Our target is a DUF2249 domain-containing protein from Halorubrum, or possibly one domain of it. The site we are looking at is made mostly of helices and loops, with prolines and leucines lying among many charged side chains.

Here is the target: MELETTALERTDAPADRPVETLDVRELGPPEPLRQTLELLADLPDETVLVQRNDRAPQFLYPKLDDRGYAHETVETDDAVVTAIWDEEDDAGGADGTAEVGDR

And here is the starting binder, a nanobody: EVQLLESGGGEVQPGGSLRLSCAASGFTLSSYWMSWYRQAPGKQREWVSTIITDGSTYYAESVKGRFTISRDNAKNTLYLQMSSLRAEDTAVYYCARFDLPDDYYRGSPPAYVWGQGTLVTVKP

In silico complex, binder last:
Amino acid sequence: MELETTALERTDAPADRPVETLDVRELGPPEPLRQTLELLADLPDETVLVQRNDRAPQFLYPKLDDRGYAHETVETDDAVVTAIWDEEDDAGGADGTAEVGDR
Amino acid sequence: EVQLLESGGGEVQPGGSLRLSCAASGFTLSSYWMSWYRQAPGKQREWVSTIITDGSTYYAESVKGRFTISRDNAKNTLYLQMSSLRAEDTAVYYCARFDLPDDYYRGSPPAYVWGQGTLVTVKP
């Protein structure tokens, strides 16, 4: 819990915003993807989401890109942490390229 | 049209075994991420196991080593072999197909196709 905010400082995520955390380390597909996308849809745009996983969430990254979220993953002693935030600098979210994986 | 039908549930003594089946119709089962979930009385539905399109399998920690997910593509059927059953495994077990979301909107959550469930009761 405190480690999530320390790992966040190792990313380019905005430092002066509310932070929400989500721990998916004991879950397998599709639950990390599902829970992360559901929570992002409910959170205010200015909130940074920090996901803790036991591995890099490679199925999530294209979905974040499609939705206009920036993201960065760092490894800590006990988790693979992904910070997720709104790409707010008017390049404005996804470019409309919604190429969804068909897995 | 798209349907999932679970079977194989029943009563069993602690330490016993059951095999659950999920017959899929209206789609090719091996083209989707397929999962088992369970829901005990008064609790939220919880993830149990998943097999993804390349055949890789995943298990919740509470069932790892005791449950095995598999599929028979010729029969379009998903299985859950359960062994070393415990009272805490008592639940309705659901087969689920994971549908990837449409990415045009941030509020578009993932969708599931659910079966109706099959009850597993492990006697105390």

Nothing here is measured in an experiment: the structures and the effects on binding are computed predictions. Each variant is a mutated copy of the running best, which at first is this nanobody.

We begin with tryptophan in place of Thr50, in the binder's CDR2 loop. The threonine lies against target Pro29 and hydrogen-bonds to its backbone. The mutation is predicted to be strongly deleterious. No reliable complex emerges, probably because the large ring does not fit and the threonine's hydroxyl is gone.

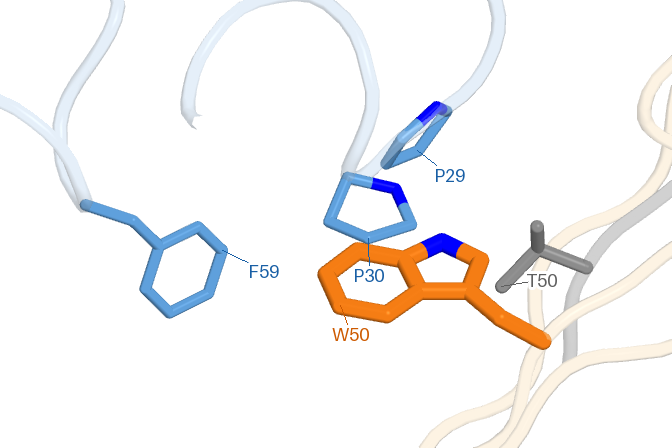
Tryptophan (orange) in place of Thr50 (gray), with target Pro29, Pro30 and Phe59 in blue. In every panel, a dashed line is a polar contact in that particular model; the text follows the consensus of the predictions, so the two can differ.

Next come isoleucine in place of Ser35, in CDR1, and methionine in place of Phe98, in CDR3. The serine grazes target Pro29 and Pro30, while the phenylalanine rests on target Pro30 and Leu33. Predicted affinity is far lower, and the binder cannot be placed with confidence. Crowding, loss of the ring, or both could be responsible.

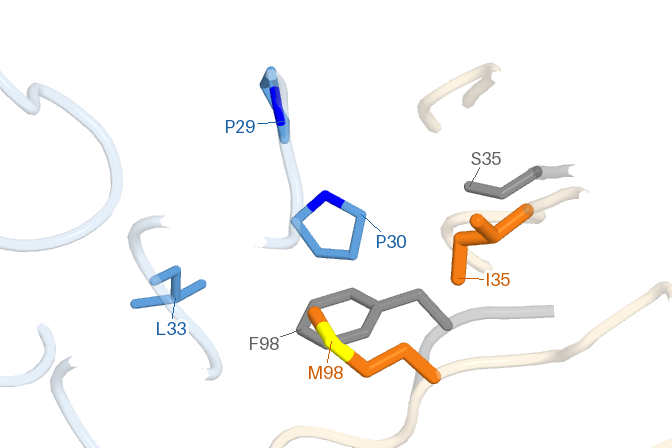
Methionine in place of Phe98 and isoleucine in place of Ser35, with target Pro29, Pro30 and Leu33.

Now take tyrosine in place of Leu100, a CDR3 residue that touches target Lys63. This variant is inferior by the score. The tyrosine keeps that contact and also reaches target Leu33, so the contacts do not explain the loss.

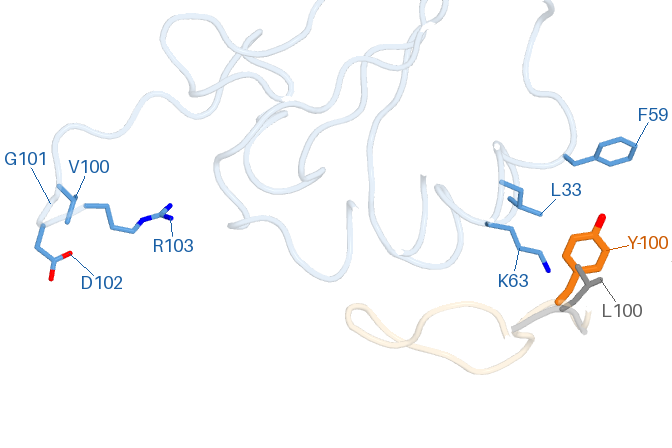
Tyrosine in place of Leu100, with target Leu33, Phe59 and Lys63.

What about glutamate in place of Phe98, the ring on target Pro30 and Leu33? It is predicted to be very harmful, leaving no dependable pose. A charge is presumably costly to bury against those nonpolar side chains.

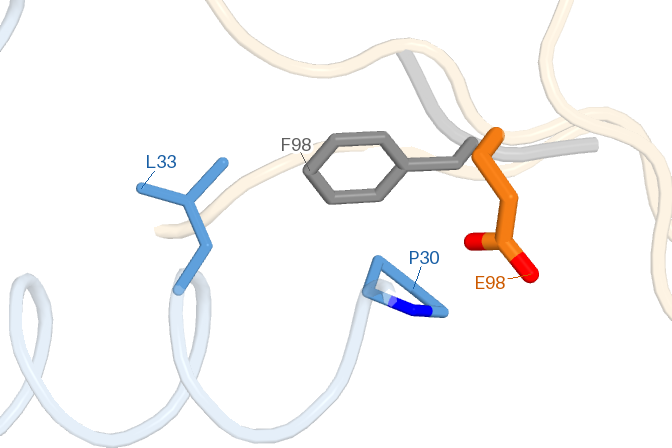
Glutamate in place of Phe98, with target Pro30 and Leu33.

Back at the contact with target Lys63, we have alanine in place of Leu100. Predicted affinity is lower. The alanine hardly reaches the lysine, suggesting that this position needs a longer side chain.

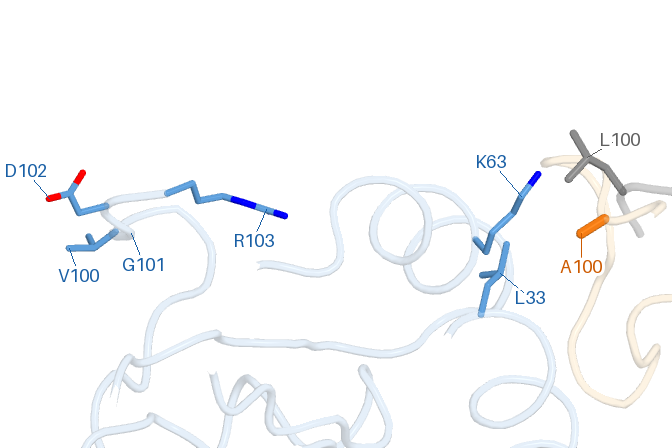
Alanine in place of Leu100, with target Leu33 and Lys63.

Two CDR3 mutations now arrive together: glutamine in place of Pro101 and lysine in place of Asp103. The proline brushes target Arg67, and the aspartate forms a salt bridge with it. The pair is predicted to be deleterious. The glutamine only skims target Lys63 and the lysine finds no lasting partner, although the backbone of binder Leu100 gains a hydrogen bond to that same Lys63. The lost salt bridge is a plausible cause, but we cannot separate the mutations.

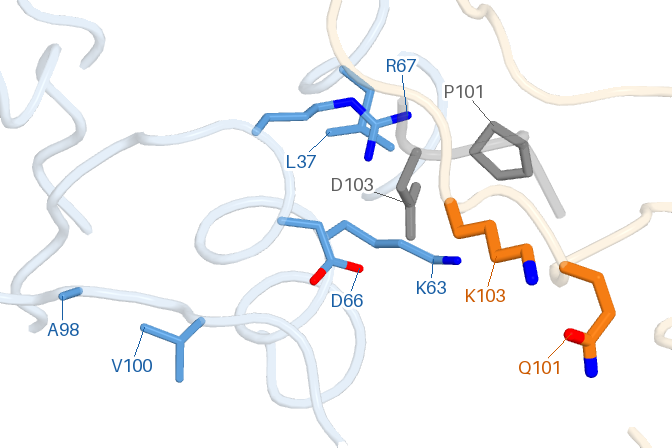
Lysine in place of Asp103 and glutamine in place of Pro101, with target Lys63, Asp66 and Arg67.

Another variant combines tryptophan in place of Phe98 with tyrosine in place of Leu100, replacing residues that between them cover target Pro30, Leu33 and Lys63. By the score, it is inferior. Those contacts survive, the tryptophan adds target Arg34, and the tyrosine touches target Leu37 and hydrogen-bonds to target Arg67. The contacts offer no explanation, though the tyrosine is also unfavorable alone.

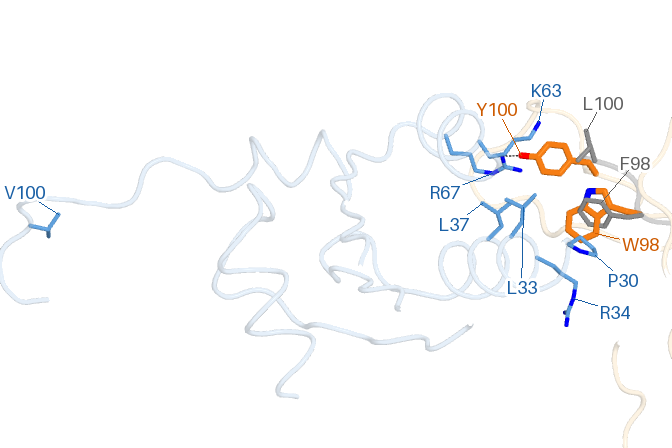
Tryptophan in place of Phe98 and tyrosine in place of Leu100, with target Pro30, Leu33, Arg34, Leu37, Lys63 and Arg67.

Further along CDR3 we have histidine in place of Tyr112, which lies against target Pro30 and Arg34 and hydrogen-bonds to target Glu31. This is predicted to be beneficial, and it becomes the running best. The histidine scarcely touches those residues, but binder Trp47 gains a hydrogen bond to the backbone of target Pro29, and binder Pro110 meets target Glu38. Perhaps the smaller ring lets the nanobody settle differently.

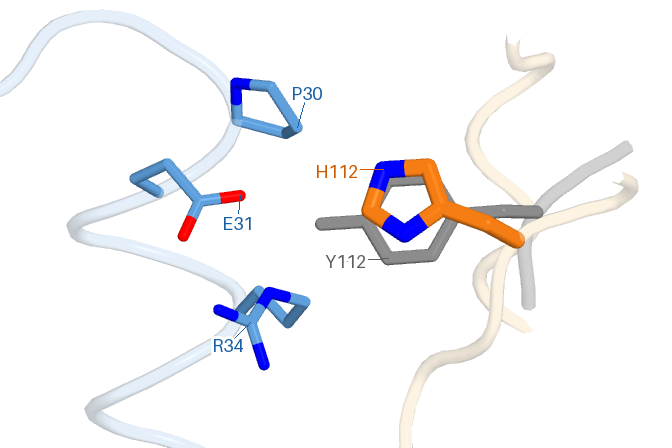
Histidine in place of Tyr112, with target Pro30, Glu31 and Arg34.

On that background come methionine in place of Leu100 and glycine in place of Tyr104, also in CDR3. The leucine now touches target Leu37 and Lys63, and the tyrosine grazes target Asp66 and Arg67. Predicted affinity is higher, so both mutations carry forward. The new residues keep the same partners. Elsewhere, the backbone of binder Ser108 gains a hydrogen bond to target Arg67, binder Asp102 approaches the like-charged target Asp66, and binder Pro110 leaves target Glu38. Added flexibility may let the loop adjust, but neither mutation can take sole credit.

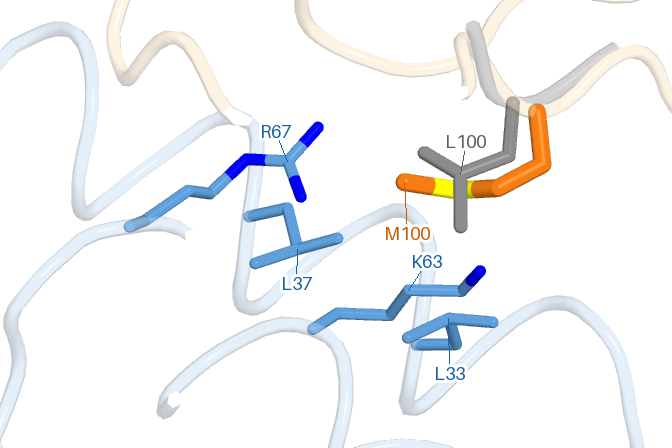
Methionine in place of Leu100, with target Leu33, Leu37, Lys63 and Arg67.

Now consider glutamate in place of Phe98 together with tyrosine in place of Gly104. The phenylalanine covers target Pro30, Leu33 and Arg34, and the glycine brushes target Asp66 and Arg67. The variant is far inferior by the score, with no trustworthy pose. Suspicion falls on the glutamate, which does the same alone, whereas the tyrosine simply restores the starting residue.

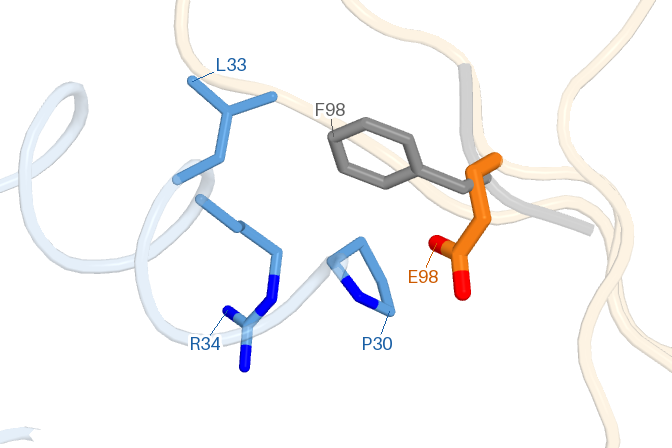
Glutamate in place of Phe98, with target Pro30, Leu33 and Arg34.

Then there is serine in place of Arg106, in CDR3. On the target, this arginine makes salt bridges with Asp45 and Asp86, hydrogen-bonds to the backbones of Arg67 and Gly68, and lies against Arg67 and Tyr69. The mutation is predicted to be harmful. The serine holds no steady contact, presumably because it lacks both reach and charge.

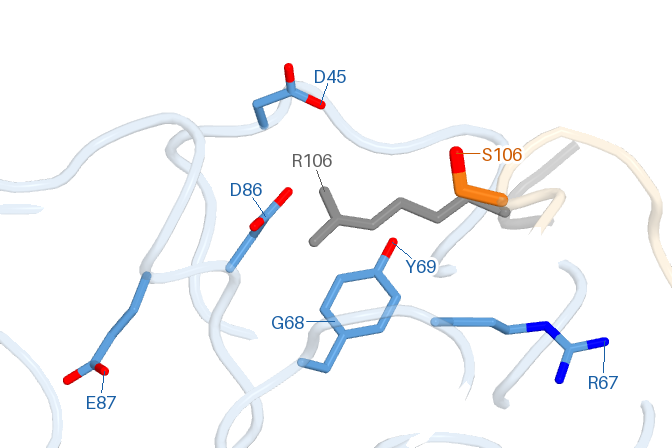
Serine in place of Arg106, with target Asp45, Arg67, Gly68, Tyr69 and Asp86.

At that same network we next have lysine in place of Arg106, along with phenylalanine in place of Trp33. That CDR1 tryptophan spans target Pro29, Pro30, Leu33 and Phe59. Predicted affinity is much lower. The phenylalanine keeps only target Pro29, which binder Ile52 now also touches, and the lysine just skims target Arg67. Both contact patches shrink at once, which may explain the size of the drop.

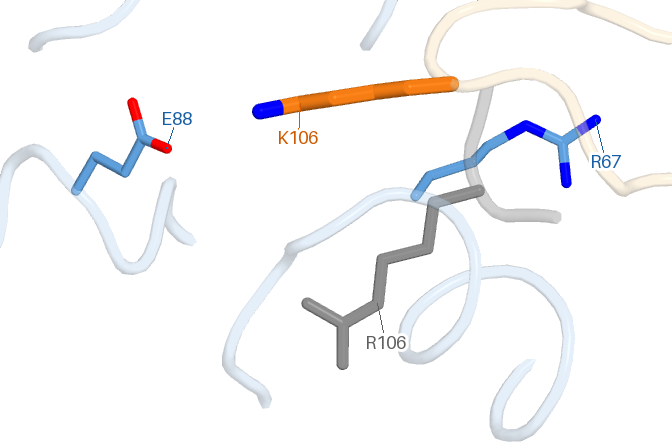
Lysine in place of Arg106, with the old binder overlaid on the new pose and target Arg67 and Glu88 drawn.

Over in CDR2, take lysine in place of Tyr58, which rests on target Pro29. The prediction is that this is deleterious. The lysine still touches the proline, but it comes close to target Arg55, and the two positive charges probably repel.

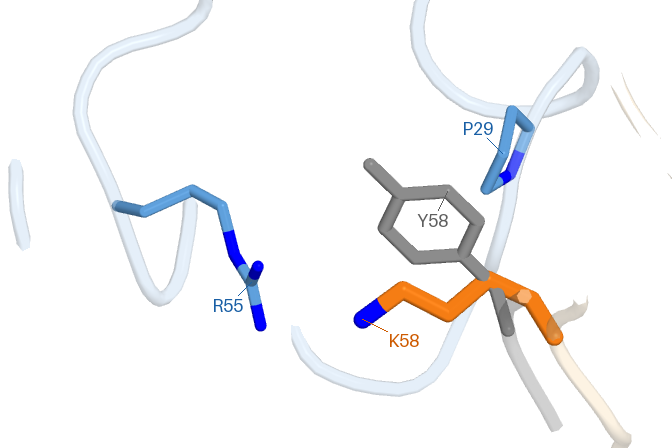
Lysine in place of Tyr58, with target Pro29 and Arg55.

And lysine in place of Pro109, a CDR3 residue that sits against target Glu38? This is predicted to be helpful, and it joins the running best. The lysine keeps that contact, adds target Ala41 and forms a salt bridge with target Asp42. A long, positive side chain seems to suit this acidic stretch of helix.

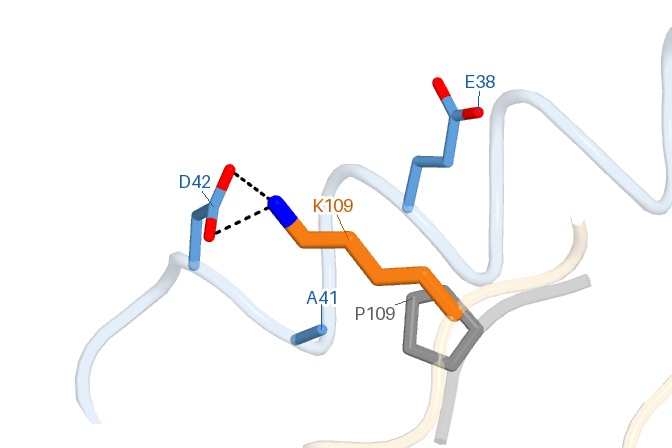
Lysine in place of Pro109, with target Glu38, Ala41 and Asp42.

We turn to proline in place of Gly104, which lightly touches target Asp66 and Arg67. The mutation is predicted to be roughly neutral, so the glycine stays. The proline settles against target Asp66, binder Met100 loses target Leu33, and binder Ser108 bonds to target Arg67 through its side chain instead of its backbone. Gains and losses may simply cancel.

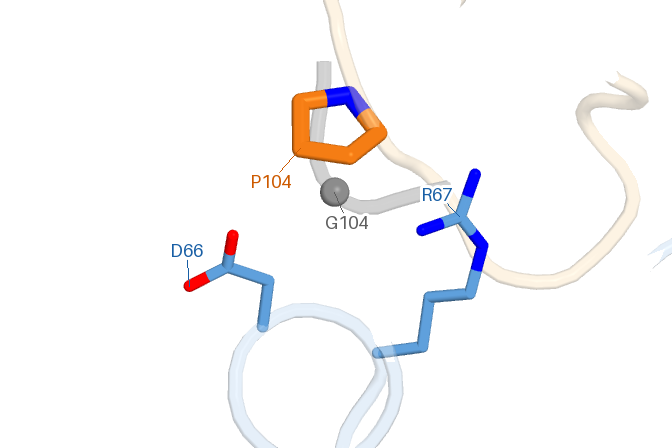
Proline in place of Gly104, with target Asp66 and Arg67.

Now take tyrosine in place of Trp33, the ring across target Pro29, Pro30, Leu33 and Phe59. Here predicted affinity is lower. The tyrosine reaches only the prolines, and binder Trp47 loses its hydrogen bond to target Pro29. A single ring appears too small for this patch.

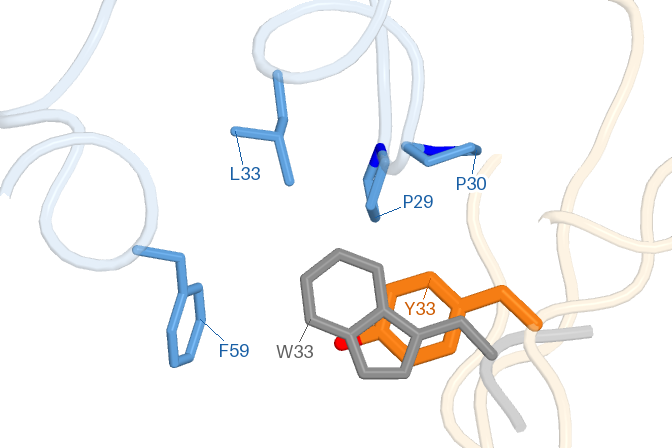
Tyrosine in place of Trp33, with target Pro29, Pro30, Leu33 and Phe59.

The best design overall therefore has methionine in place of Leu100, glycine in place of Tyr104, lysine in place of Pro109 and histidine in place of Tyr112. It is far superior to the start by the score, and its interface is predicted with confidence.

Here is its sequence: EVQLLESGGGEVQPGGSLRLSCAASGFTLSSYWMSWYRQAPGKQREWVSTIITDGSTYYAESVKGRFTISRDNAKNTLYLQMSSLRAEDTAVYYCARFDMPDDGYRGSKPAHVWGQGTLVTVKP

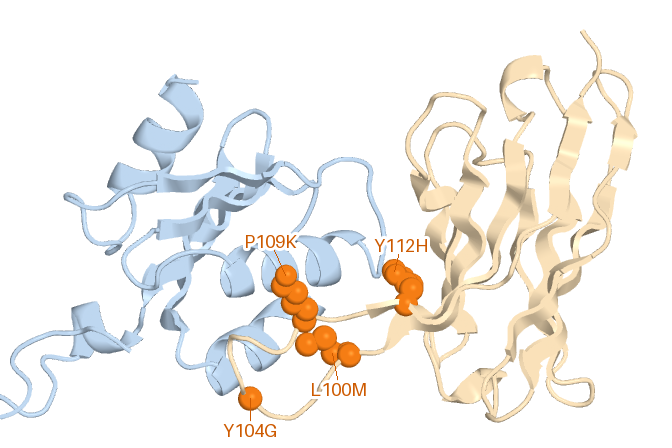
The whole final complex, with the target pale blue, the binder pale orange and the side chains that differ from the start as orange spheres.

So what does this target want? Around its Pro29, Pro30 and Leu33, the predictions favor aromatic cover from binder Trp33, Tyr58 and Phe98, with a small hydrogen-bonding Thr50 alongside. The binder's framework residues Tyr37 and Trp47 hold target Glu31. In CDR3, the predictions favor a long, nonaromatic hydrophobic side chain at 100, histidine over tyrosine at 112, and positive charges that reach acids: Arg106 for target Asp45 and Asp86, and Lys109 for target Asp42. Binder position 104 accepts glycine or proline.

They argue against giving the binder bulk at 50, an acid at 98, a smaller ring at 33, a positive charge at 58 or a short side chain at 106, and against putting glutamine at 101 together with lysine at 103. And extra contacts alone do not ensure higher predicted affinity.